Biochemist: A methionine sits on one of the target's helices, near a run of glycines and several acidic residues, and a nanobody is designed against that patch. The target is a DUF2513 domain-containing protein from Hyphomicrobiales.

Target sequence: MSTMDYHYQTMGRILSYLVEAGLSRVDFGGGDAMDIMTHRIGDEDDVLKTFADVLHWLNDEGLIRVRSIQEFDGGYAFNGVQLTSKGIAIIQAKPKDPELGESIEKKLAEPGDTDAAIYTKIGAFVGGAIAAGIQTLAG

Starting nanobody: QVQLVESGGGLVQAGGSLRLSCAASGSSGILEFVGWYRQAPGKQRELVAAISKRGRIHYADSVKGRFTLSRDNAKNTVYLQMNSLKPEDTAVYYCNVYQGRFYWGQGTQVTVSS

Structure prediction before any mutation:
């Protein structure tokens, strides 16, 4: 699995929690990174770093807002994480990939376990949607 | 500083059961993540089972249906009930705790004889 695929899967898993929360604010810490991520043996520090990197990226790109961020030795806390209007628009948009159904939001709301490959496709869709928005603003 | 006390390992015949315990002290709250990992000689350490403060439990495919993870939040202790043990379950089992940072136990040997 490529580094970008791993980051996309991470993004999809984070979005699953945020979709469930709706507009409620969610706190994420290092323990949530371990709970949310597909386990990689011997890579616990990489799991922590990747989870934080993806949260920072979503925040910097305007898909989420964060009330406060605390970083300390060996860990972190992202407090009050919430989807923005941009984030909501992206998760409600119809993706081209038929495996993602009518929207990311509806796909993640389906009962049962979501496959790791589906989370990766969700992350790729979101990344593409952000890039398209950036190009639109620049153009 | 979190301190971990692992117990419950030993020698058991195939088909038997063991219960591992991981007791954490020095924590000011519910543990954010507790995982049981195992490492057999010459192999990489692998996740066996894990539980978060939210109560979400994960199991490796190789142990689903045979191992049960449970938690006593009042004692900050996590238990791994291992049933229907097989020789391939032989390994050193490690408790891993995240509470602001990672903490690792020293490991406990589980040996399953045929």
């Amino acid at each position: 699995m490529s580094t970008m695929d791993y980051h996309y899967q991470t993004m999809g898993r984070i979005l699953s929690y945020l979709v469930e929360a709706g507009l409620s604010r969610v706190d994420f810490g290092g323990g949530d990174a371990m709970d949310i991520m597909t386990h990689r043996i011997g890579d616990e520090d990489d799991v922590l770093k990747t989870f934080a990197d993806v949260l920072h990226w979503l925040n910097d790109e305007g898909l989420i807002r964060v009330r406060s961020i605390q970083e300390f030795d060996g860990g972190y806390a992202f407090n009050g994480v919430q989807l923005t209007s941009k984030g909501i628009a992206i998760i409600q948009a119809k993706p081209k990939d038929p495996e993602l159904g009518e929207s990311i939001e509806k796909k993640l709301a389906e009962p049962g376990d979501t496959d790791a490959a589906i989370y990766t496709k969700i992350g790729a869709f979101v990344g593409g949607a952000i890039a398209a928005g950036i190009q639109t603003l620049a153009g | 500083q979190v301190q971990l006390v692992e117990s419950g390992g030993g020698l058991v015949q195939a088909g038997g059961s063991l219960r591992l315990s991981c007791a954490a002290s020095g924590s000011s709250g519910i543990l954010e993540f507790v995982g049981w990992y195992r490492q057999a000689p010459g192999k990489q350490r692998e996740l066996v089972a894990a539980i978060s403060k939210r109560g979400r439990i994960h199991y490796a495919d190789s142990v689903k249906g045979r191992f049960t993870l449970s938690r006593d939040n009042a004692k900050n202790t996590v238990y791994l009930q291992m049933n229907s043990l097989k020789p391939e379950d032989t390994a050193v089992y490690y408790c891993n705790v995240y509470q602001g940072r990672f903490y690792w136990g020293q490991g406990t040997q589980v040996t399953v004889s045929s």

Structural biologist: The structures and binding effects here are all computed, with no experimental measurement behind them. Numbering runs sequentially along each chain, without an antibody scheme. Each variant is compared with the template, the best design so far.

Biochemist: In CDR1, binder Glu32 hydrogen-bonds to the backbone of target Gly31. What is the expected outcome of Glu32 to Gln?

Structural biologist: Probably diminished binding. The variant has no reliable pose. Glutamine is similar in size but neutral, so the charge may matter.

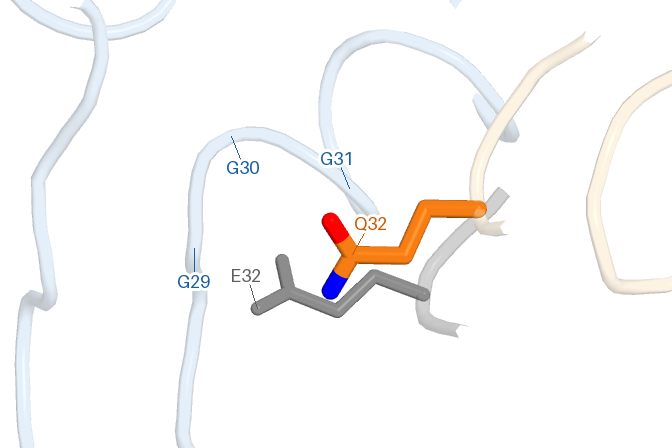
Glu32 to Gln near target Gly29, Gly30 and Gly31, with the old side chain gray, the new one orange and target residues blue. Throughout, dashed lines are the polar contacts of just the one model drawn; some don't hold up in repeat predictions, and the text doesn't count them.

Biochemist: If we introduce Glu32 to Ser at that same contact, should we expect improvement?

Structural biologist: No, expect a decline. Again the pose is uncertain. Serine can hydrogen-bond, but presumably lacks the charge and reach needed.

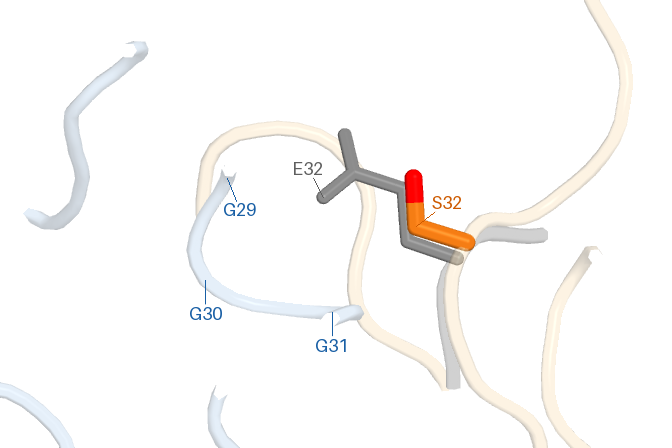
Glu32 to Ser near target Gly29, Gly30 and Gly31.

Biochemist: Binder Gly100, in CDR3, only grazes the target from Phe72 to Gly75. Can you tell me whether Gly100 to Arg damages the interface?

Structural biologist: No, it likely benefits binding, and this becomes the template. Arg100 packs against target Phe72 and makes a backbone-to-backbone hydrogen bond with Gly75, while binder Tyr98 gains a bond to the backbone of target Tyr76. A long side chain lying on the aromatic ring may help seat the loop.

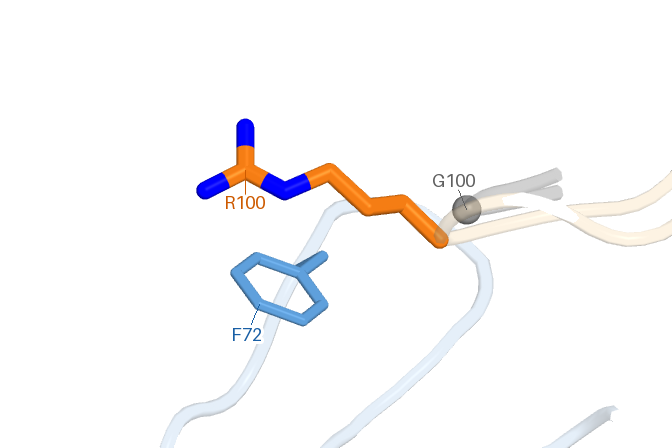
Gly100 to Arg beside target Phe72.

Biochemist: Besides that bond to Tyr76, binder Tyr98 in CDR3 rests on target Gly30, Gly31 and Leu48. How does Tyr98 to His alter recognition?

Structural biologist: Predicted recognition worsens sharply, with no dependable pose. Glycines leave backbone exposed for a flat ring to cover, and the smaller histidine probably cannot both cover it and reach Tyr76.

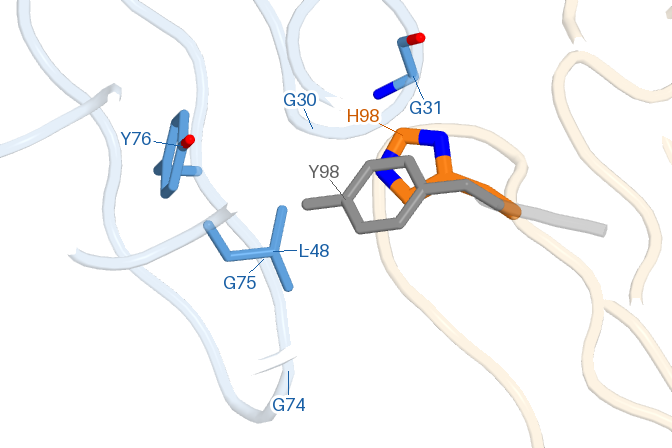
Tyr98 to His among target Gly30, Gly31, Leu48 and Tyr76.

Biochemist: Binder Phe33, in CDR1, packs against target Gly31 and Met34. Does binding rise after Phe33 to Gln?

Structural biologist: No, it is predicted to fall. Gln33 keeps Met34 but loses Gly31, and binder Arg54 stops packing on target Tyr17. A flexible polar chain seems a poorer cover for this helix than a ring.

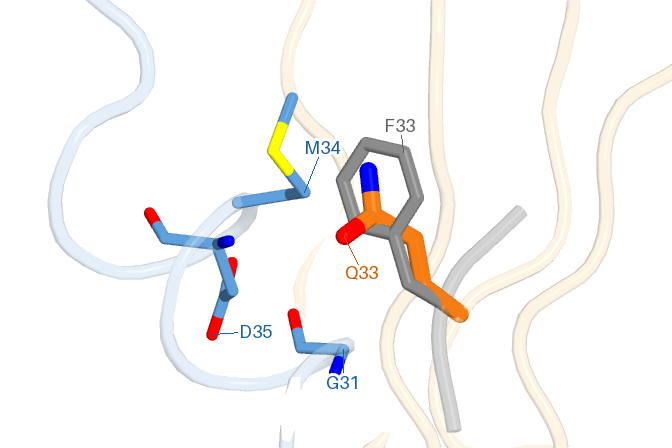
Phe33 to Gln beside target Gly31, Met34 and Asp35.

Biochemist: Back to binder Tyr98, with its ring packing and its bond to target Tyr76. What should we expect from Tyr98 to Ser?

Structural biologist: Probably much weaker binding, and no clear pose emerges. Serine retains a hydroxyl, but without the ring it presumably sits too far back to bond.

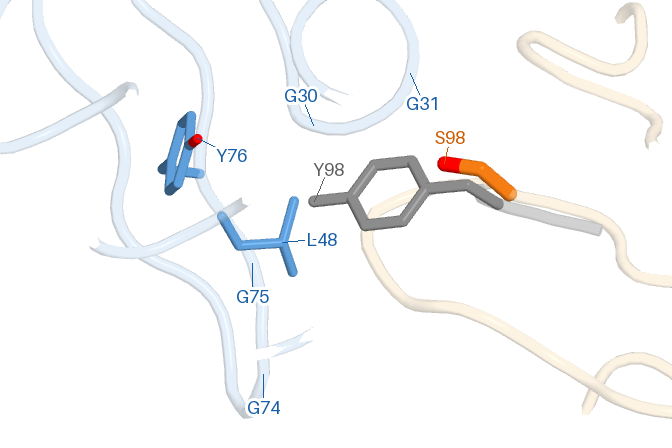
Tyr98 to Ser, overlaid on the template's pose, among target Gly30, Gly31, Leu48 and Tyr76.

Biochemist: If we introduce Phe33 to Trp, where the binder meets target Gly31 and Met34, should it improve?

Structural biologist: Yes, improvement is expected, and the edit joins Arg100 in the template. Trp33 keeps both contacts and extends to target Asp35. Given the glutamine result, the broad aromatic face is the likely advantage.

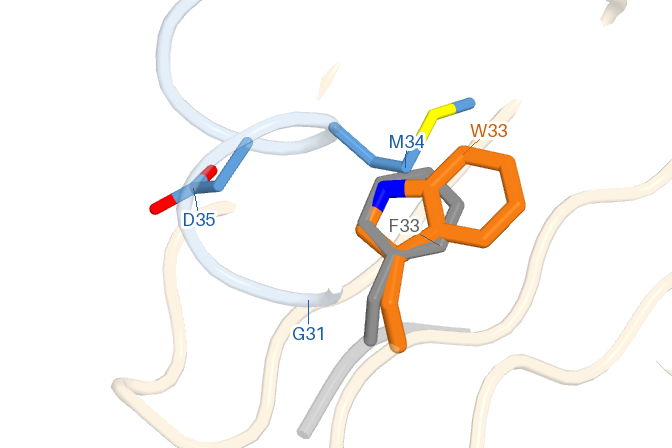
Phe33 to Trp beside target Gly31, Met34 and Asp35.

Biochemist: Binder Arg101, in CDR3, lies against Gly74 in a target loop. Does Arg101 to His damage the interface?

Structural biologist: Yes, binding likely suffers. His101 instead packs on target Asp73 and bonds to its backbone, while binder Tyr98 loses its bond to target Tyr76. The new contact may pull CDR3 away from a more valuable one.

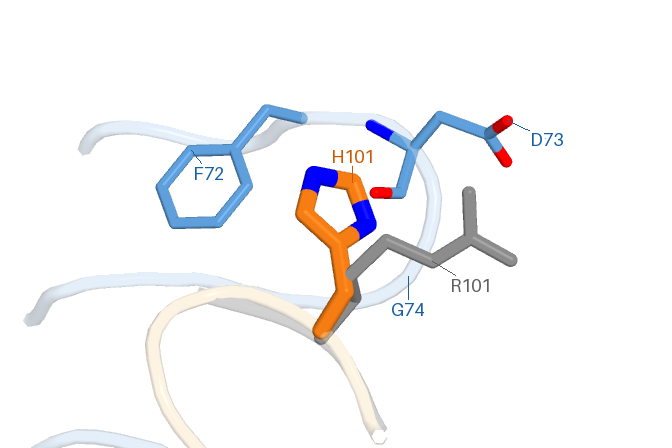
Arg101 to His beside target Phe72, Asp73 and Gly74.

Biochemist: How does Glu32 to Gly, at the binder's bond to target Gly31, alter recognition?

Structural biologist: Modelled recognition worsens greatly, and the binder finds no settled position. Glycine removes the side chain and may also loosen CDR1. None of the three replacements matches glutamate.

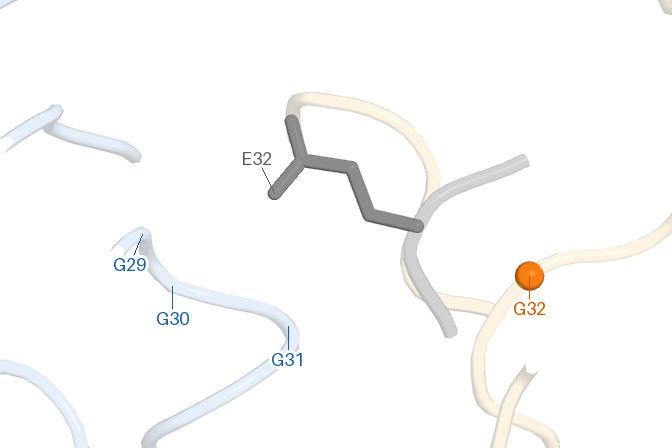
Glu32 to Gly near target Gly29, Gly30 and Gly31.

Biochemist: Take binder Tyr98 again, on target Gly30, Gly31 and Leu48 and bonded to Tyr76. Does binding rise after Tyr98 to Phe?

Structural biologist: No, it is predicted to fall steeply. Phe98 keeps all that packing, but the hydrogen bond disappears. Only the hydroxyl differs, so, taking serine into account, the position seems to need ring and hydroxyl together.

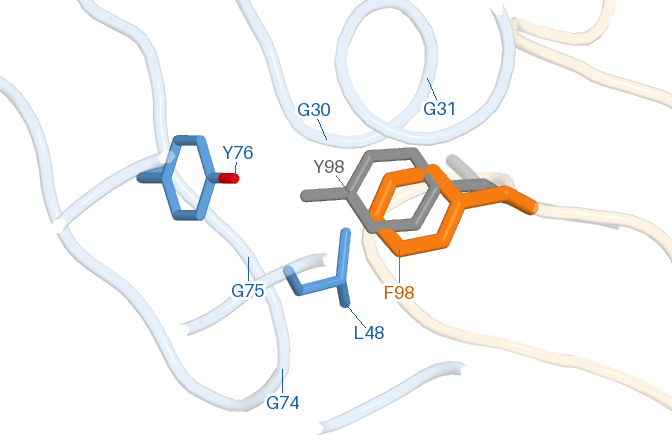
Tyr98 to Phe among target Gly30, Gly31, Leu48 and Tyr76.

Biochemist: Binder Phe102, in CDR3, sits against target Met34, Glu44 and Leu48. What is the expected outcome of Phe102 to Asn?

Structural biologist: Probably a large loss of binding, with the pose left unresolved. Methionine and leucine offer a greasy surface, which a small polar amide is unlikely to suit.

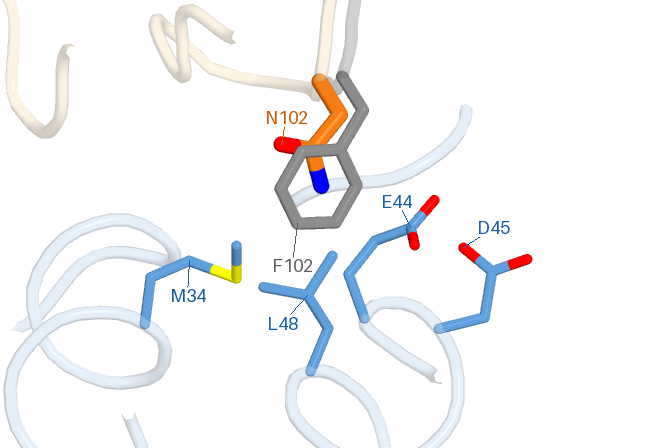
Phe102 to Asn among target Met34, Glu44, Asp45 and Leu48.

Biochemist: In the template, CDR2's Arg56 packs against target Asp35. If we introduce Arg56 to Leu, should the binder improve?

Structural biologist: No, expect no meaningful change, so arginine stays. Leu56 hardly reaches Asp35. Binder Tyr98 adds packing on target Gly75, while binder Arg54 loses a bond to the backbone of target Asp27. The charge at 56 appears dispensable in this template.

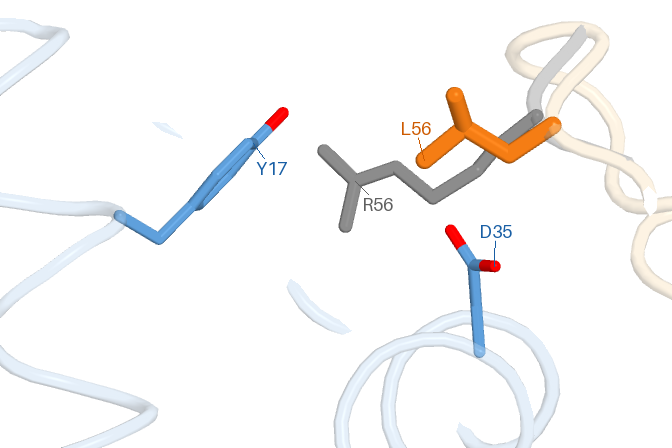
Arg56 to Leu near target Tyr17 and Asp35.

Biochemist: Would Phe102 to His, at the binder's contact with target Met34, Glu44 and Leu48, damage the interface?

Structural biologist: Yes, binding likely suffers badly. His102 touches the same three residues, but other contacts shift. Binder His58 and Arg101 gain bonds to target Asp35 and Asp73, respectively. Binder Trp33 leaves target Gly31, and binder Tyr37 and Arg54 lose their bonds to target Glu44 and Asp27. A polar ring is probably a poor match for this hydrophobic spot.

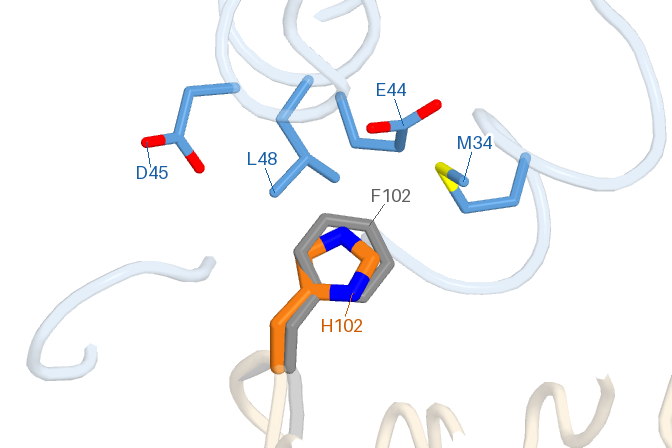
Phe102 to His among target Met34, Glu44, Asp45 and Leu48.

Biochemist: Binder Arg100 packs on target Phe72 and bonds to Gly75 through its backbone. How does Arg100 to Lys alter recognition?

Structural biologist: Predicted recognition is essentially unchanged, and the template keeps arginine. Lys100 preserves both contacts, so another long, positive side chain seems adequate in this setting.

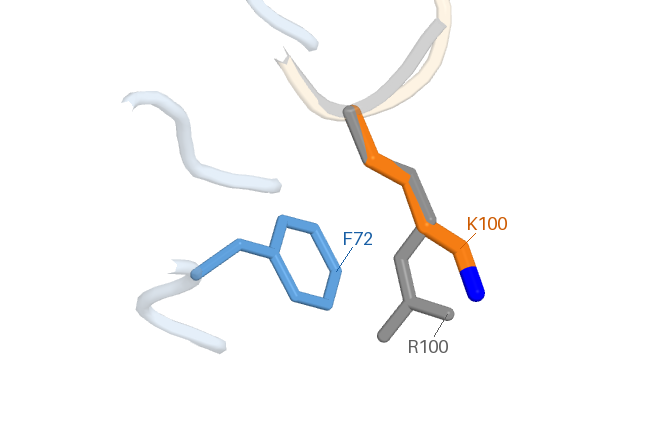
Arg100 to Lys beside target Phe72.

Biochemist: Binder Arg54, in CDR2, packs on and hydrogen-bonds to target Tyr17, bonds to the Asp27 backbone and forms a salt bridge with Asp32. Does binding rise after Arg54 to Val?

Structural biologist: Yes, it is predicted to rise, and Val54 joins Trp33 and Arg100 in the template. Yet valine makes no lasting target contact. Binder Tyr98 gains packing on target Gly75, while binder Ser52 loses its bond to target Asp35 and Arg56 its packing there. The contacts do not explain the gain. Possibly the arginine's interactions fail to repay the cost of immobilising it and stripping away its water.

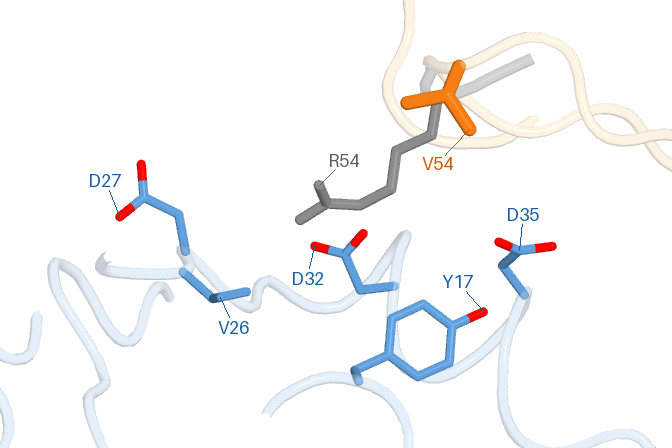
Arg54 to Val near target Tyr17, Asp27, Asp32 and Asp35.

Biochemist: In this template, binder Arg100 still meets target Phe72 and Gly75. What is the expected outcome of Arg100 to Lys now?

Structural biologist: Probably diminished binding. Lys100 keeps Phe72 but loses the backbone bond to Gly75, although binder His58 picks up target Thr38. The same edit is neutral with Arg54 present, so lysine's ability to hold the loop apparently depends on the rest of the binder.

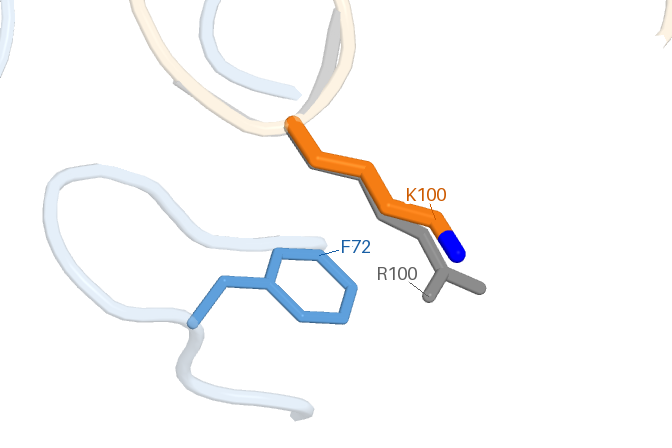
Arg100 to Lys, in the Val54 template, beside target Phe72.

Biochemist: If we introduce Arg100 to Leu at those same contacts, should we expect improvement?

Structural biologist: No, expect a decline. Leu100 packs on target Phe72, and binder His58 again touches target Thr38. But the bond to Gly75 goes, as does the one from binder Tyr98 to target Tyr76. Touching Phe72 seems insufficient unless the loop also stays aligned for those bonds.

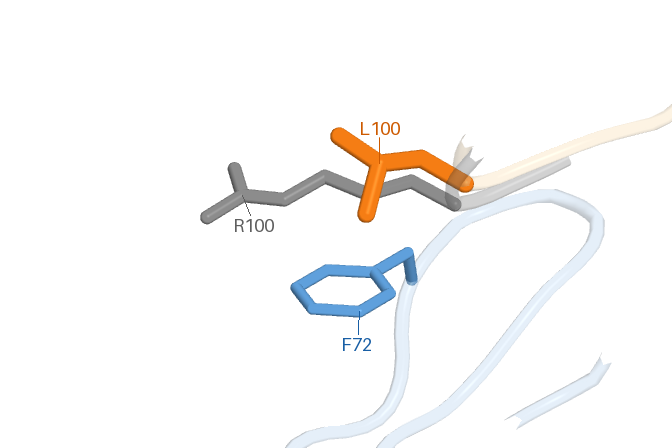
Arg100 to Leu beside target Phe72.

Biochemist: Binder Phe102 still rests on target Met34, Glu44 and Leu48. Can you tell me whether Phe102 to Tyr damages the interface?

Structural biologist: Yes, binding likely suffers severely. Tyr102 keeps Glu44 and Leu48 but loses Met34, while binder Leu47 gains contact with target Thr38. The hydroxyl may be hard to accommodate and displace the ring. All three replacements add polarity here, and all are predicted to do much worse.

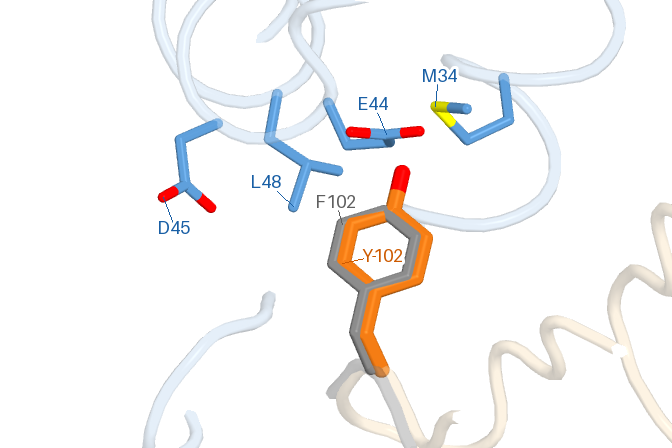
Phe102 to Tyr among target Met34, Glu44, Asp45 and Leu48.

Biochemist: Which design comes out best overall?

Structural biologist: The one carrying Gly100 to Arg, Phe33 to Trp and Arg54 to Val. It is predicted to bind far better than the start, and its interface is modelled with confidence.

Final nanobody: QVQLVESGGGLVQAGGSLRLSCAASGSSGILEWVGWYRQAPGKQRELVAAISKVGRIHYADSVKGRFTLSRDNAKNTVYLQMNSLKPEDTAVYYCNVYQRRFYWGQGTQVTVSS

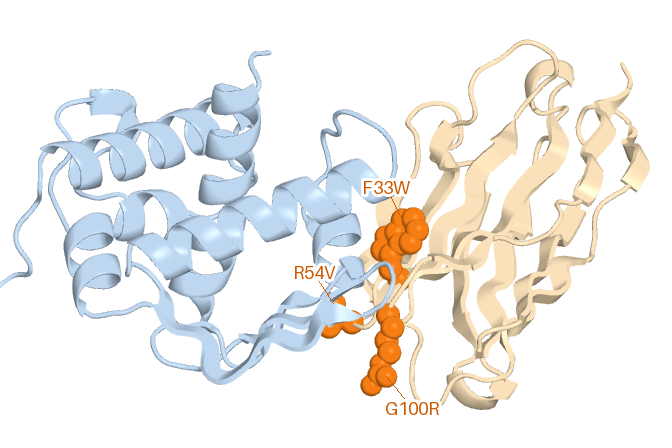
The final complex, with the target pale blue, the binder pale orange and the side chains that differ from the start as orange spheres.

Biochemist: So what does this target want from a binder?

Structural biologist: The predictions favor three distinct aromatic side chains. Tryptophan at binder position 33 covers target Gly31, Met34 and Asp35. Tyrosine at 98 lies over the glycines and Leu48 and bonds to the Tyr76 backbone. Phenylalanine at 102 gives Met34 and Leu48 a nonpolar ring. They also favor glutamate at 32, arginine at 100 against target Phe72, and arginine over histidine at 101. At 54, valine is preferred to arginine despite making no steady contact.

Around that core, binder framework residues Tyr37, Arg45 and Trp104 meet target Glu44. Binder Lys53 pairs with target Asp32, and Arg56 with Asp35 and Tyr17. Of these binder residues only Arg56 is varied, with little effect in an earlier template, so their importance is uncertain.

The predictions argue against adding polarity at 102, shrinking the ring at 33, removing either ring or hydroxyl at 98, and edits that cost CDR3 its bonds to the backbone of target Gly75 and Tyr76.